# A nanobody against CB1 cannabinoid receptor-interacting protein 1, edit by edit

Our starting design was a 123-residue nanobody that sat across the strands of its target, CB1 cannabinoid receptor-interacting protein 1 from Clupeocephala. Every structure and binding outcome here came from computational prediction rather than measurement.

The target: MDGVPPIVDIAISLRIQPNDGPVFFKVDGTRFGQNRTIKLLTGSKYKIEVVLKPGTVEAINMNIGGIVFPLEEQSRDEESVVYHGKYDTEGVPHTKSGDRQPVQVAMEFIKAGTFETVWQAKYYNYYKREHCQFGNKFSTIDYECKPNETRTLMWINKESFN

The starting nanobody: QVQLQESGGGLVQPGGSLRLSCAASGFSVSDYAMNWVRQAPGEGREWVSSITAIGTRTYYADSVKGRFTIARDNVKNTLYLLMDSLKSDDTAVYYCARSRVNSPDDLEQYDSWGQGTQVTVSS

Computed backbone of the complex, before any changes:
Amino acid sequence: MDGVPPIVDIAISLRIQPNDGPVFFKVDGTRFGQNRTIKLLTGSKYKIEVVLKPGTVEAINMNIGGIVFPLEEQSRDEESVVYHGKYDTEGVPHTKSGDRQPVQVAMEFIKAGTFETVWQAKYYNYYKREHCQFGNKFSTIDYECKPNETRTLMWINKESFN
Amino acid sequence: QVQLQESGGGLVQPGGSLRLSCAASGFSVSDYAMNWVRQAPGEGREWVSSITAIGTRTYYADSVKGRFTIARDNVKNTLYLLMDSLKSDDTAVYYCARSRVNSPDDLEQYDSWGQGTQVTVSS
Repeated sequence: MDGVPPIVDIAISLRIQPNDGPVFFKVDGTRFGQNRTIKLLTGSKYKIEVVLKPGTVEAINMNIGGIVFPLEEQSRDEESVVYHGKYDTEGVPHTKSGDRQPVQVAMEFIKAGTFETVWQAKYYNYYKREHCQFGNKFSTIDYECKPNETRTLMWINKESFN
Repeated sequence: QVQLQESGGGLVQPGGSLRLSCAASGFSVSDYAMNWVRQAPGEGREWVSSITAIGTRTYYADSVKGRFTIARDNVKNTLYLLMDSLKSDDTAVYYCARSRVNSPDDLEQYDSWGQGTQVTVSS
């Protein structure tokens, strides 16, 4: 037993600062496989909150679209641990009209391996920020994960928007 | 439109080698996890190998470890499976598939599939 749990639950939320505002997604049509497209603003700061279960896991950092930031522990008990991070979209180009873009997302853990996924996203510039608010609100994106045998990667059993 | 097209299958003797190719269009193979899955006659689909989007890590089913190599060429936008030391048990239709998540146990999470290429290992 190396102390790595068989299941790691990961809940990720994004809140636009300074007003802690919600983030929205849109269910796309057939061209994009009816995937949920996360709507983000360029030139903005997002507070990232990550809740991990059980509280025995330890995360280091997060990478969203090539932007790496540390995860800072806020609280921990046996059942869960809460981390915060700061995702700054300054310098991220807006997504061209009619397009969606894949955004690689990773989270590195001390023992449990790497969580990796790809979000479908659309980045809006400030002048189109109203479009960013059309769609479905979500609190978290939830993942049920299984660390692999070598503890190098987490297999993802389920992804859901809540 | 996302499309995947496999090629390179064929008839080979045991101990032989093949290279499968999967040409992708409508997306970049560097932006997603890419997977090989096979289906032997009368059996379900079996995960074979994956290559991750970040870190370019590779993973293999135990049945092919040490014999198969997954690779991708970002310039040609093509995924490969290099198969060495082929056995009769490797006979199957081989599919490439795209995914946003790394989930060998849950093929429903694969969002795009090729039509497959037949590999037959027979003396």

Numbering runs sequentially along each chain and follows no antibody scheme. In the binder's first loop, CDR1, Asp31 and Tyr32 rested against the target's Pro102. In CDR2, Ile54 lay on the target's Gln104 and Val105, while binder Tyr59 covered the target's Leu153 and Trp155. CDR3 formed backbone hydrogen bonds with the target's Val118 and Ile156, and salt bridges with its Lys146 and Glu159.

Each round edited the best nanobody so far, which we will call the reference, and was compared with it.

## Round 1: leucine in place of Gln109

With leucine in place of Gln109, predicted binding came out far stronger than for the reference. This CDR3 glutamine had hydrogen-bonded to the backbone of the target's Asn157, whereas leucine only grazed that residue and neighbouring Ile156. Binder Arg100 also lost a backbone hydrogen bond to the target's Thr117.

A nonpolar side chain may have suited the spot beside the target's isoleucine, but such light contacts did not explain so large a gain. The edit was carried forward.

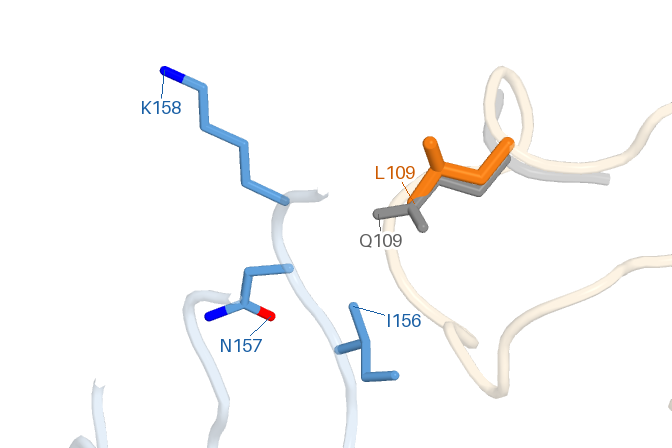
Leucine (orange) in place of Gln109 (gray), with the target's Ile156, Asn157 and Lys158 in blue. These views use one predicted model apiece and draw its polar contacts as dashes; only those that persist from model to model count as bonds in the text.

## Round 2: asparagine in place of Ile54

Introduced into the reference, asparagine in place of Ile54 produced a large loss in predicted binding. The CDR2 isoleucine had nestled against the target's Gln104, Ala106 and Glu116, while asparagine merely skimmed the glutamine and glutamate. Binder Arg100 regained its bond to the target's Thr117, but binder Arg57 lost one to the backbone of the target's Thr152.

Asparagine is polar and costly to remove from water, so it probably made a poor cover for this patch. Isoleucine stayed.

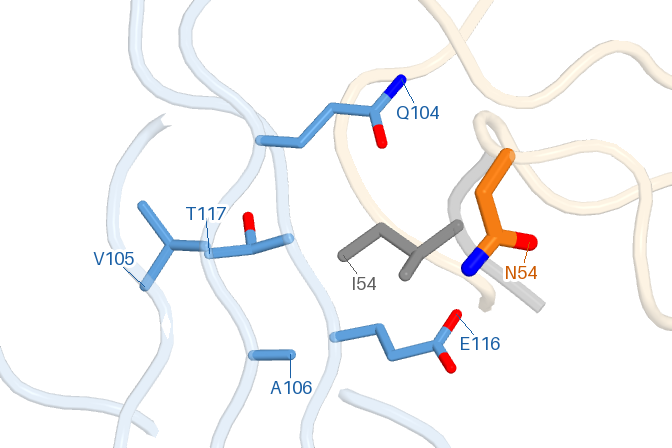
Asparagine in place of Ile54, beside the target's Gln104, Val105, Ala106 and Glu116.

## Round 3: arginine in place of Tyr59

Arginine was tried in place of Tyr59, and modelled binding dropped sharply. This CDR2 tyrosine had hydrogen-bonded to the target's Thr152 and leaned on its Leu153 and Trp155. The variant could not be placed reliably, leaving no new contacts to read. Plausibly, a flexible, charged chain could not replace a flat ring against those nonpolar residues. The reference stood.

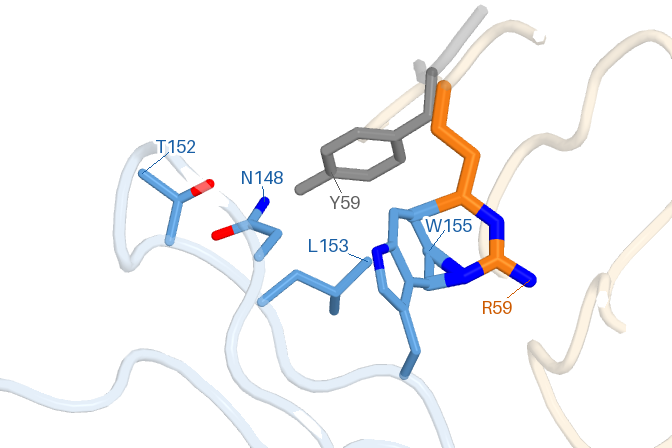
Arginine in place of Tyr59, with the target's Thr152, Leu153 and Trp155.

## Round 4: aspartate in place of Ser103

What aspartate in place of Ser103 did to predicted binding was weaken it greatly. The small CDR3 serine had formed a hydrogen bond with the backbone of the target's Ile156; with aspartate, the binder's position became uncertain. A serine hydroxyl can donate a hydrogen bond, which a charged aspartate cannot, and the extra bulk and charge may also have been unwelcome. Serine was retained.

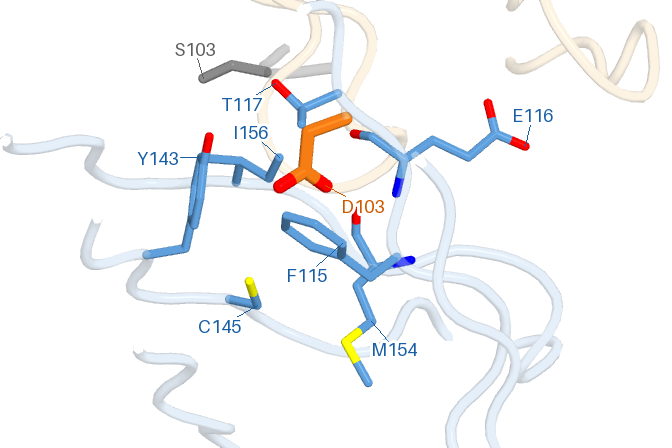
Aspartate in place of Ser103, laid onto the earlier design's pose, near the target's Thr117, Tyr143, Met154 and Ile156.

## Round 5: phenylalanine in place of Arg100

Taken on its own, phenylalanine in place of Arg100 appeared to disfavor binding strongly in the prediction. From CDR3, arginine had lain against the target's Val118, hydrogen-bonded to that residue's backbone through both main chain and side chain, and formed a salt bridge with the target's Glu159.

No dependable arrangement emerged for the variant. A rigid, bulky ring may have fitted badly beside the strand, although this round could not separate shape from lost polar contacts. The edit was set aside.

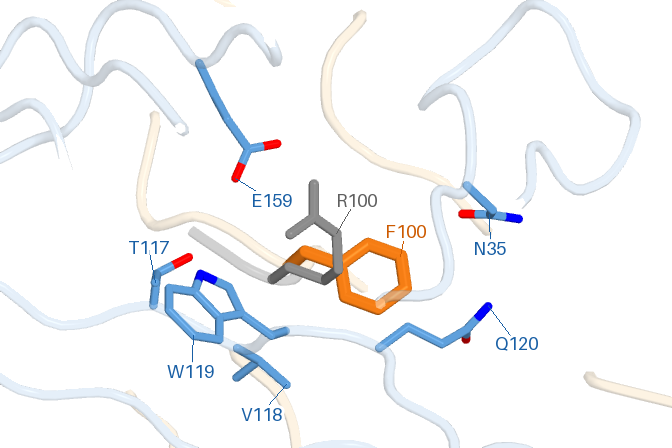
Phenylalanine in place of Arg100, with the target's Asn35, Val118, Gln120 and Glu159.

## Round 6: glutamate in place of Ala53 and phenylalanine in place of Tyr59

With glutamate in place of Ala53 and phenylalanine in place of Tyr59, computed binding came out far weaker than for the reference. Both edits fell in CDR2. The alanine had sat just within reach of the target's Gln104, Glu116 and Val118, and the tyrosine had engaged its Thr152, Leu153 and Trp155.

The new complex was too uncertain to inspect. Glutamate might have repelled the target's Glu116, and phenylalanine lacked the hydroxyl for bonding to its Thr152, but neither edit could be blamed alone. Neither was kept.

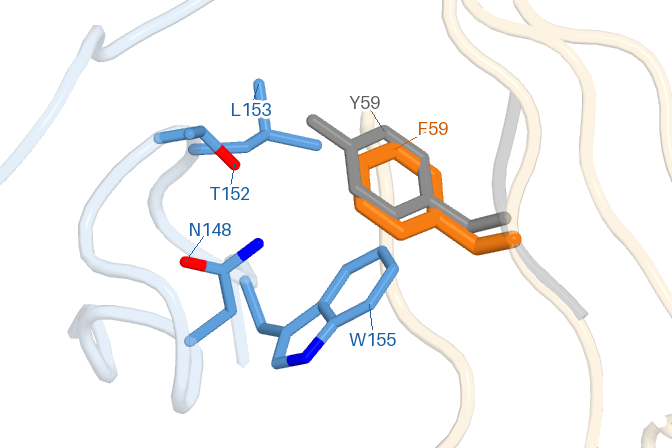
Phenylalanine in place of Tyr59, near the target's Thr152, Leu153 and Trp155.

## Round 7: tyrosine in place of Asp31 and glycine in place of Pro104

Introduced together, tyrosine in place of Asp31 and glycine in place of Pro104 produced a large loss in modelled binding. The CDR1 aspartate had rested on the target's Pro102, with a backbone hydrogen bond to its Gln104. The CDR3 proline had lain against the target's Trp155.

This variant had no trustworthy placement. Glycine may have loosened the loop and uncovered the tryptophan, or tyrosine may have crowded CDR1. Both edits were dropped.

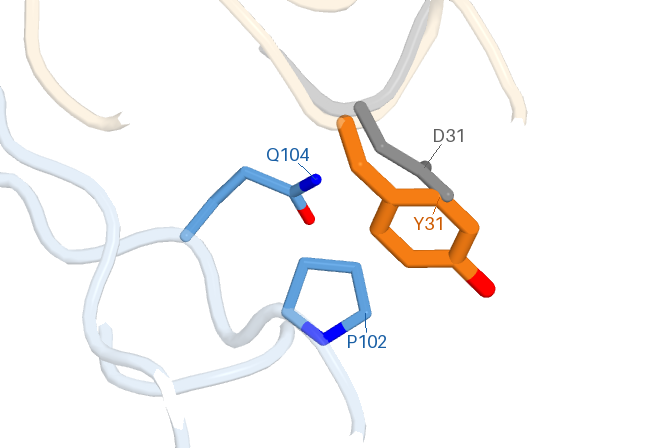
Tyrosine in place of Asp31, laid onto the earlier design's pose, beside the target's Pro102 and Gln104.

## Round 8: arginine in place of Pro104

Arginine was tried in place of Pro104, and binding rose, according to the model. Like proline, it lay against the target's Trp155. Elsewhere, the binder's framework Trp47 now met that same tryptophan, and binder Leu109 settled against the target's Asn157.

Arginine's long chain and flat, positive tip can both sit well on an aromatic ring, so fuller coverage of the tryptophan was a plausible explanation. This variant became the reference.

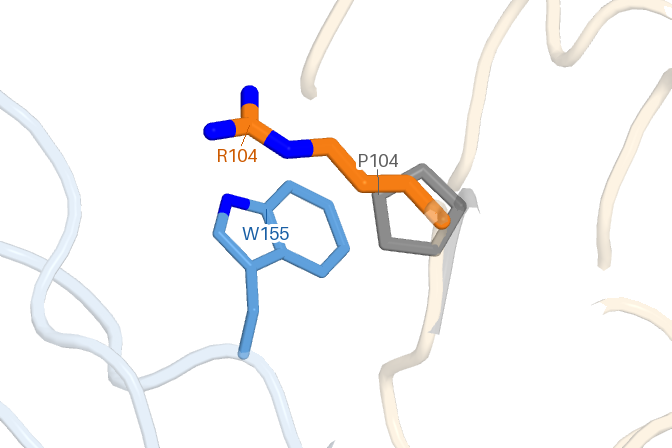
Arginine in place of Pro104, with the target's Trp155.

## Round 9: proline in place of Asn102 and asparagine in place of Asp106

What proline in place of Asn102 and asparagine in place of Asp106 did to predicted binding was strengthen it. Within CDR3, proline preserved the contacts with the target's Leu153 and Trp155 and the backbone pairing with its Ile156, while also reaching its Glu116. At binder position 106, aspartate had only brushed the target's Asn157; asparagine lay against it and hydrogen-bonded to its backbone.

Binder Ser50 and Val101 also gained contact with the target's Trp155 and Thr117, respectively, and binder Ile54 gained a backbone hydrogen bond to the target's Glu116. Proline may have steadied the loop, and asparagine offered a hydrogen-bond donor that aspartate lacked, but their contributions were not separated. Both were carried forward.

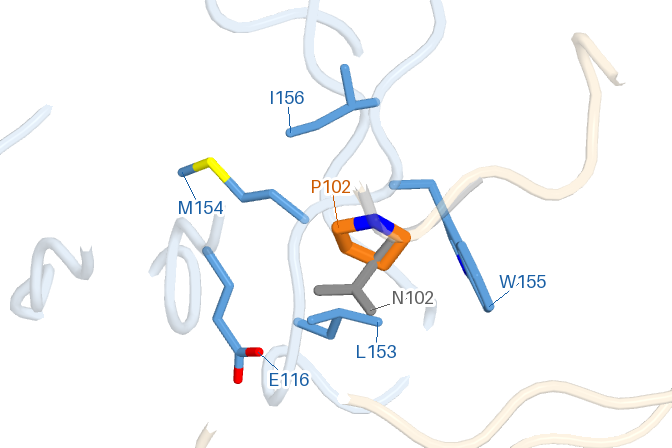
Proline in place of Asn102, with the target's Glu116, Leu153, Trp155 and Ile156.

## Round 10: tyrosine in place of Ser112

Taken on its own, tyrosine in place of Ser112 appeared neutral for predicted binding. This serine, at the end of CDR3, had made no consistent contact. Tyrosine reached the target's Arg31, Phe32, Gly33 and Asn35, but only glancingly, probably burying too little surface to matter. The reference kept its serine.

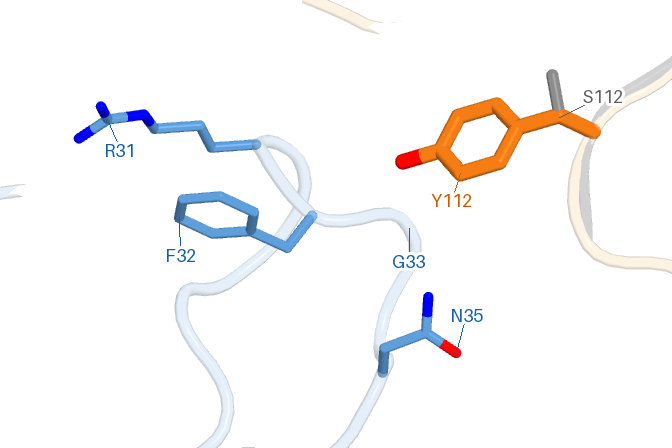
Tyrosine in place of Ser112, near the target's Arg31, Phe32, Gly33 and Asn35.

## Round 11: leucine in place of Arg57

With leucine in place of Arg57, computed binding came out about equal to the reference. The CDR2 arginine's hydrogen bond to the backbone of the target's Thr152 gave way to a faint contact, while binder Gly55 gained a backbone hydrogen bond to the target's Glu116. Perhaps these changes cancelled, or the arginine's bond had been worth little. Arginine remained.

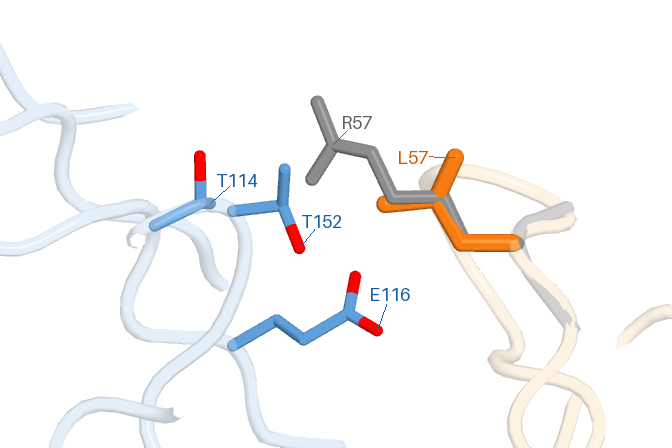
Leucine in place of Arg57, with the target's Thr114, Glu116 and Thr152.

## Round 12: valine in place of Ile54

Introduced into the reference, valine in place of Ile54 produced essentially no net change in predicted binding. The shorter side chain gave up the target's Val105 and Ala106 but still sat against its Gln104 and Glu116, and the backbone hydrogen bond to that glutamate survived.

Set beside the asparagine result, which came from an earlier reference, this suggested that a branched, nonpolar side chain mattered more here than its exact length. The edit was not adopted.

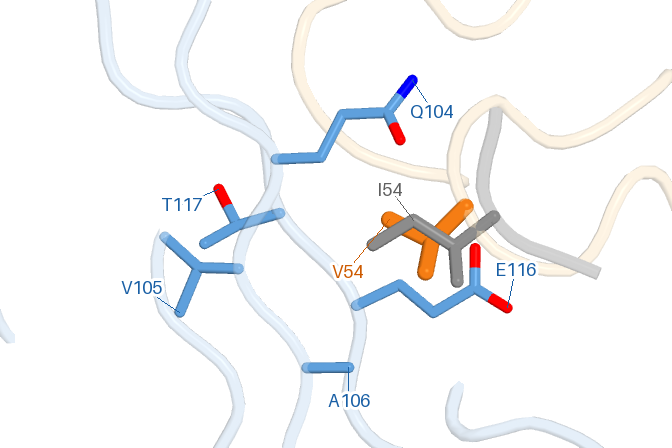
Valine in place of Ile54, beside the target's Gln104, Val105, Ala106 and Glu116.

## Round 13: glutamate in place of Asp111

Glutamate was tried in place of Asp111, and modelled binding held steady. The CDR3 aspartate had rested on the target's Gln34 and hydrogen-bonded to its Asn35. Glutamate kept the charge but only skimmed that asparagine, suggesting that these particular loop contacts contributed little. The reference was unchanged.

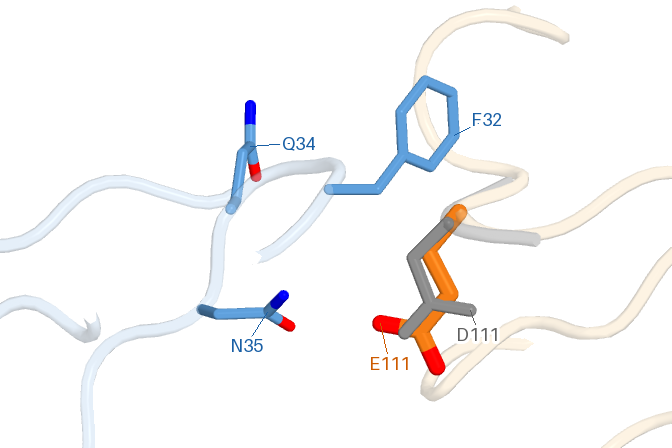
Glutamate in place of Asp111, with the target's Phe32, Gln34 and Asn35.

## Round 14: valine in place of Tyr59 and arginine in place of Asp111

What valine in place of Tyr59 and arginine in place of Asp111 did to predicted binding was weaken it severely. Valine still met the target's Trp155 but lost its Leu153 and the hydrogen bond to its Thr152. Arginine gave up the target's Gln34 and made only passing contact with its Asn35.

Binder Ser50 and Leu109 came away from the target's Trp155 and Ile156, respectively, although binder Asp31 and Arg57 gained contacts with the target's Gln104 and Leu153. Losing the tyrosine seemed the likelier cause, given round 3, but the charge reversal was never tested alone. Neither edit went forward.

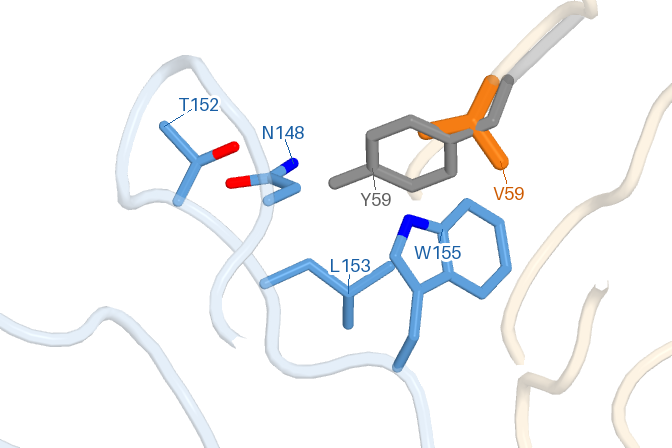
Valine in place of Tyr59, near the target's Thr152, Leu153 and Trp155.

## Round 15: valine in place of Asp31

Taken on its own, valine in place of Asp31 appeared to leave computed binding about where it was. Both side chains rested on the target's Pro102. Valine added a backbone hydrogen bond to the target's Gln104, while binder Ile54 lost contact with the target's Val105. This CDR1 position apparently did not need a negative charge. The edit was not kept.

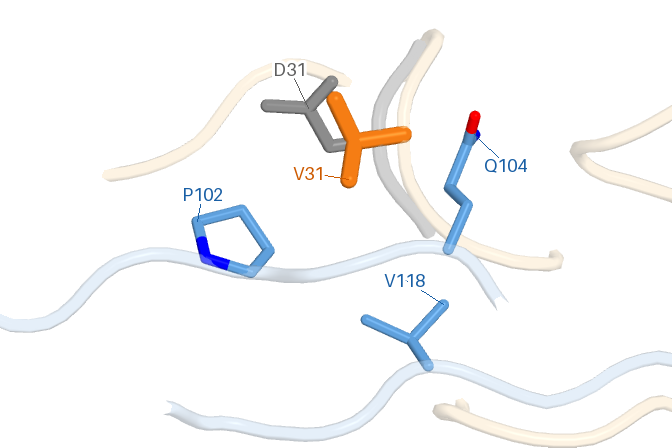
Valine in place of Asp31, with the target's Pro102, Gln104 and Val118.

## Round 16: methionine in place of Arg100

With methionine in place of Arg100, predicted binding came out about level with the reference. Gone were the salt bridge to the target's Glu159 and the side-chain hydrogen bonds to its Asn35 and Val118. Methionine still lay against the target's Val118, kept the backbone pairing with it, and reached the target's Gln120, to which binder Tyr32 now hydrogen-bonded.

The charge therefore seemed dispensable. Although phenylalanine had been tried in an earlier reference, the contrast pointed to a long, flexible side chain that let the backbones pair. Arginine stayed.

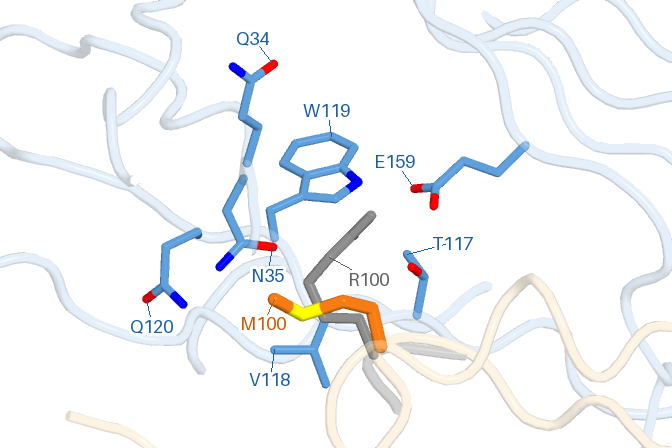
Methionine in place of Arg100, with the target's Asn35, Val118, Gln120 and Glu159.

## The design with Pro102, Arg104, Asn106 and Leu109

The best design overall came from round 9. It carried proline in place of Asn102, arginine in place of Pro104, asparagine in place of Asp106 and leucine in place of Gln109, all in CDR3. Its predicted binding ranked far above the start's, and its confidently modelled interface also showed a salt bridge between binder Arg104 and the target's Glu149.

Its sequence: QVQLQESGGGLVQPGGSLRLSCAASGFSVSDYAMNWVRQAPGEGREWVSSITAIGTRTYYADSVKGRFTIARDNVKNTLYLLMDSLKSDDTAVYYCARSRVPSRDNLELYDSWGQGTQVTVSS

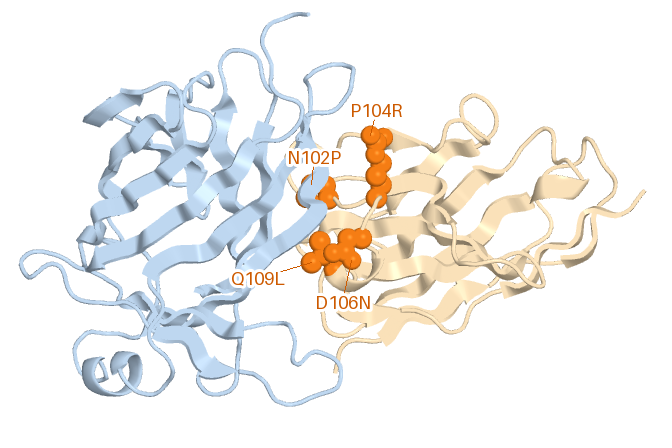
The whole final complex, with the target in pale blue, the binder in pale orange and the side chains that differ from the start as orange spheres.

So what did this target want? The predictions favored a CDR3 whose backbone paired with the target's Val118 and Ile156, together with broad coverage of its Leu153 and Trp155. On the binder, that meant a long, flexible arginine or methionine at 100, a small serine at 103, arginine at 104, nonpolar leucine at 109, and proline at 102 together with asparagine at 106. In CDR2, they favored tyrosine at 59 and a branched, nonpolar residue at 54. Binder positions 31, 57, 111 and 112 tolerated the single edits tried, without benefit.

The predictions argued against polar asparagine at binder position 54, aspartate at 103, phenylalanine at 100, and giving up the binder's Tyr59, since every variant without it fared far worse.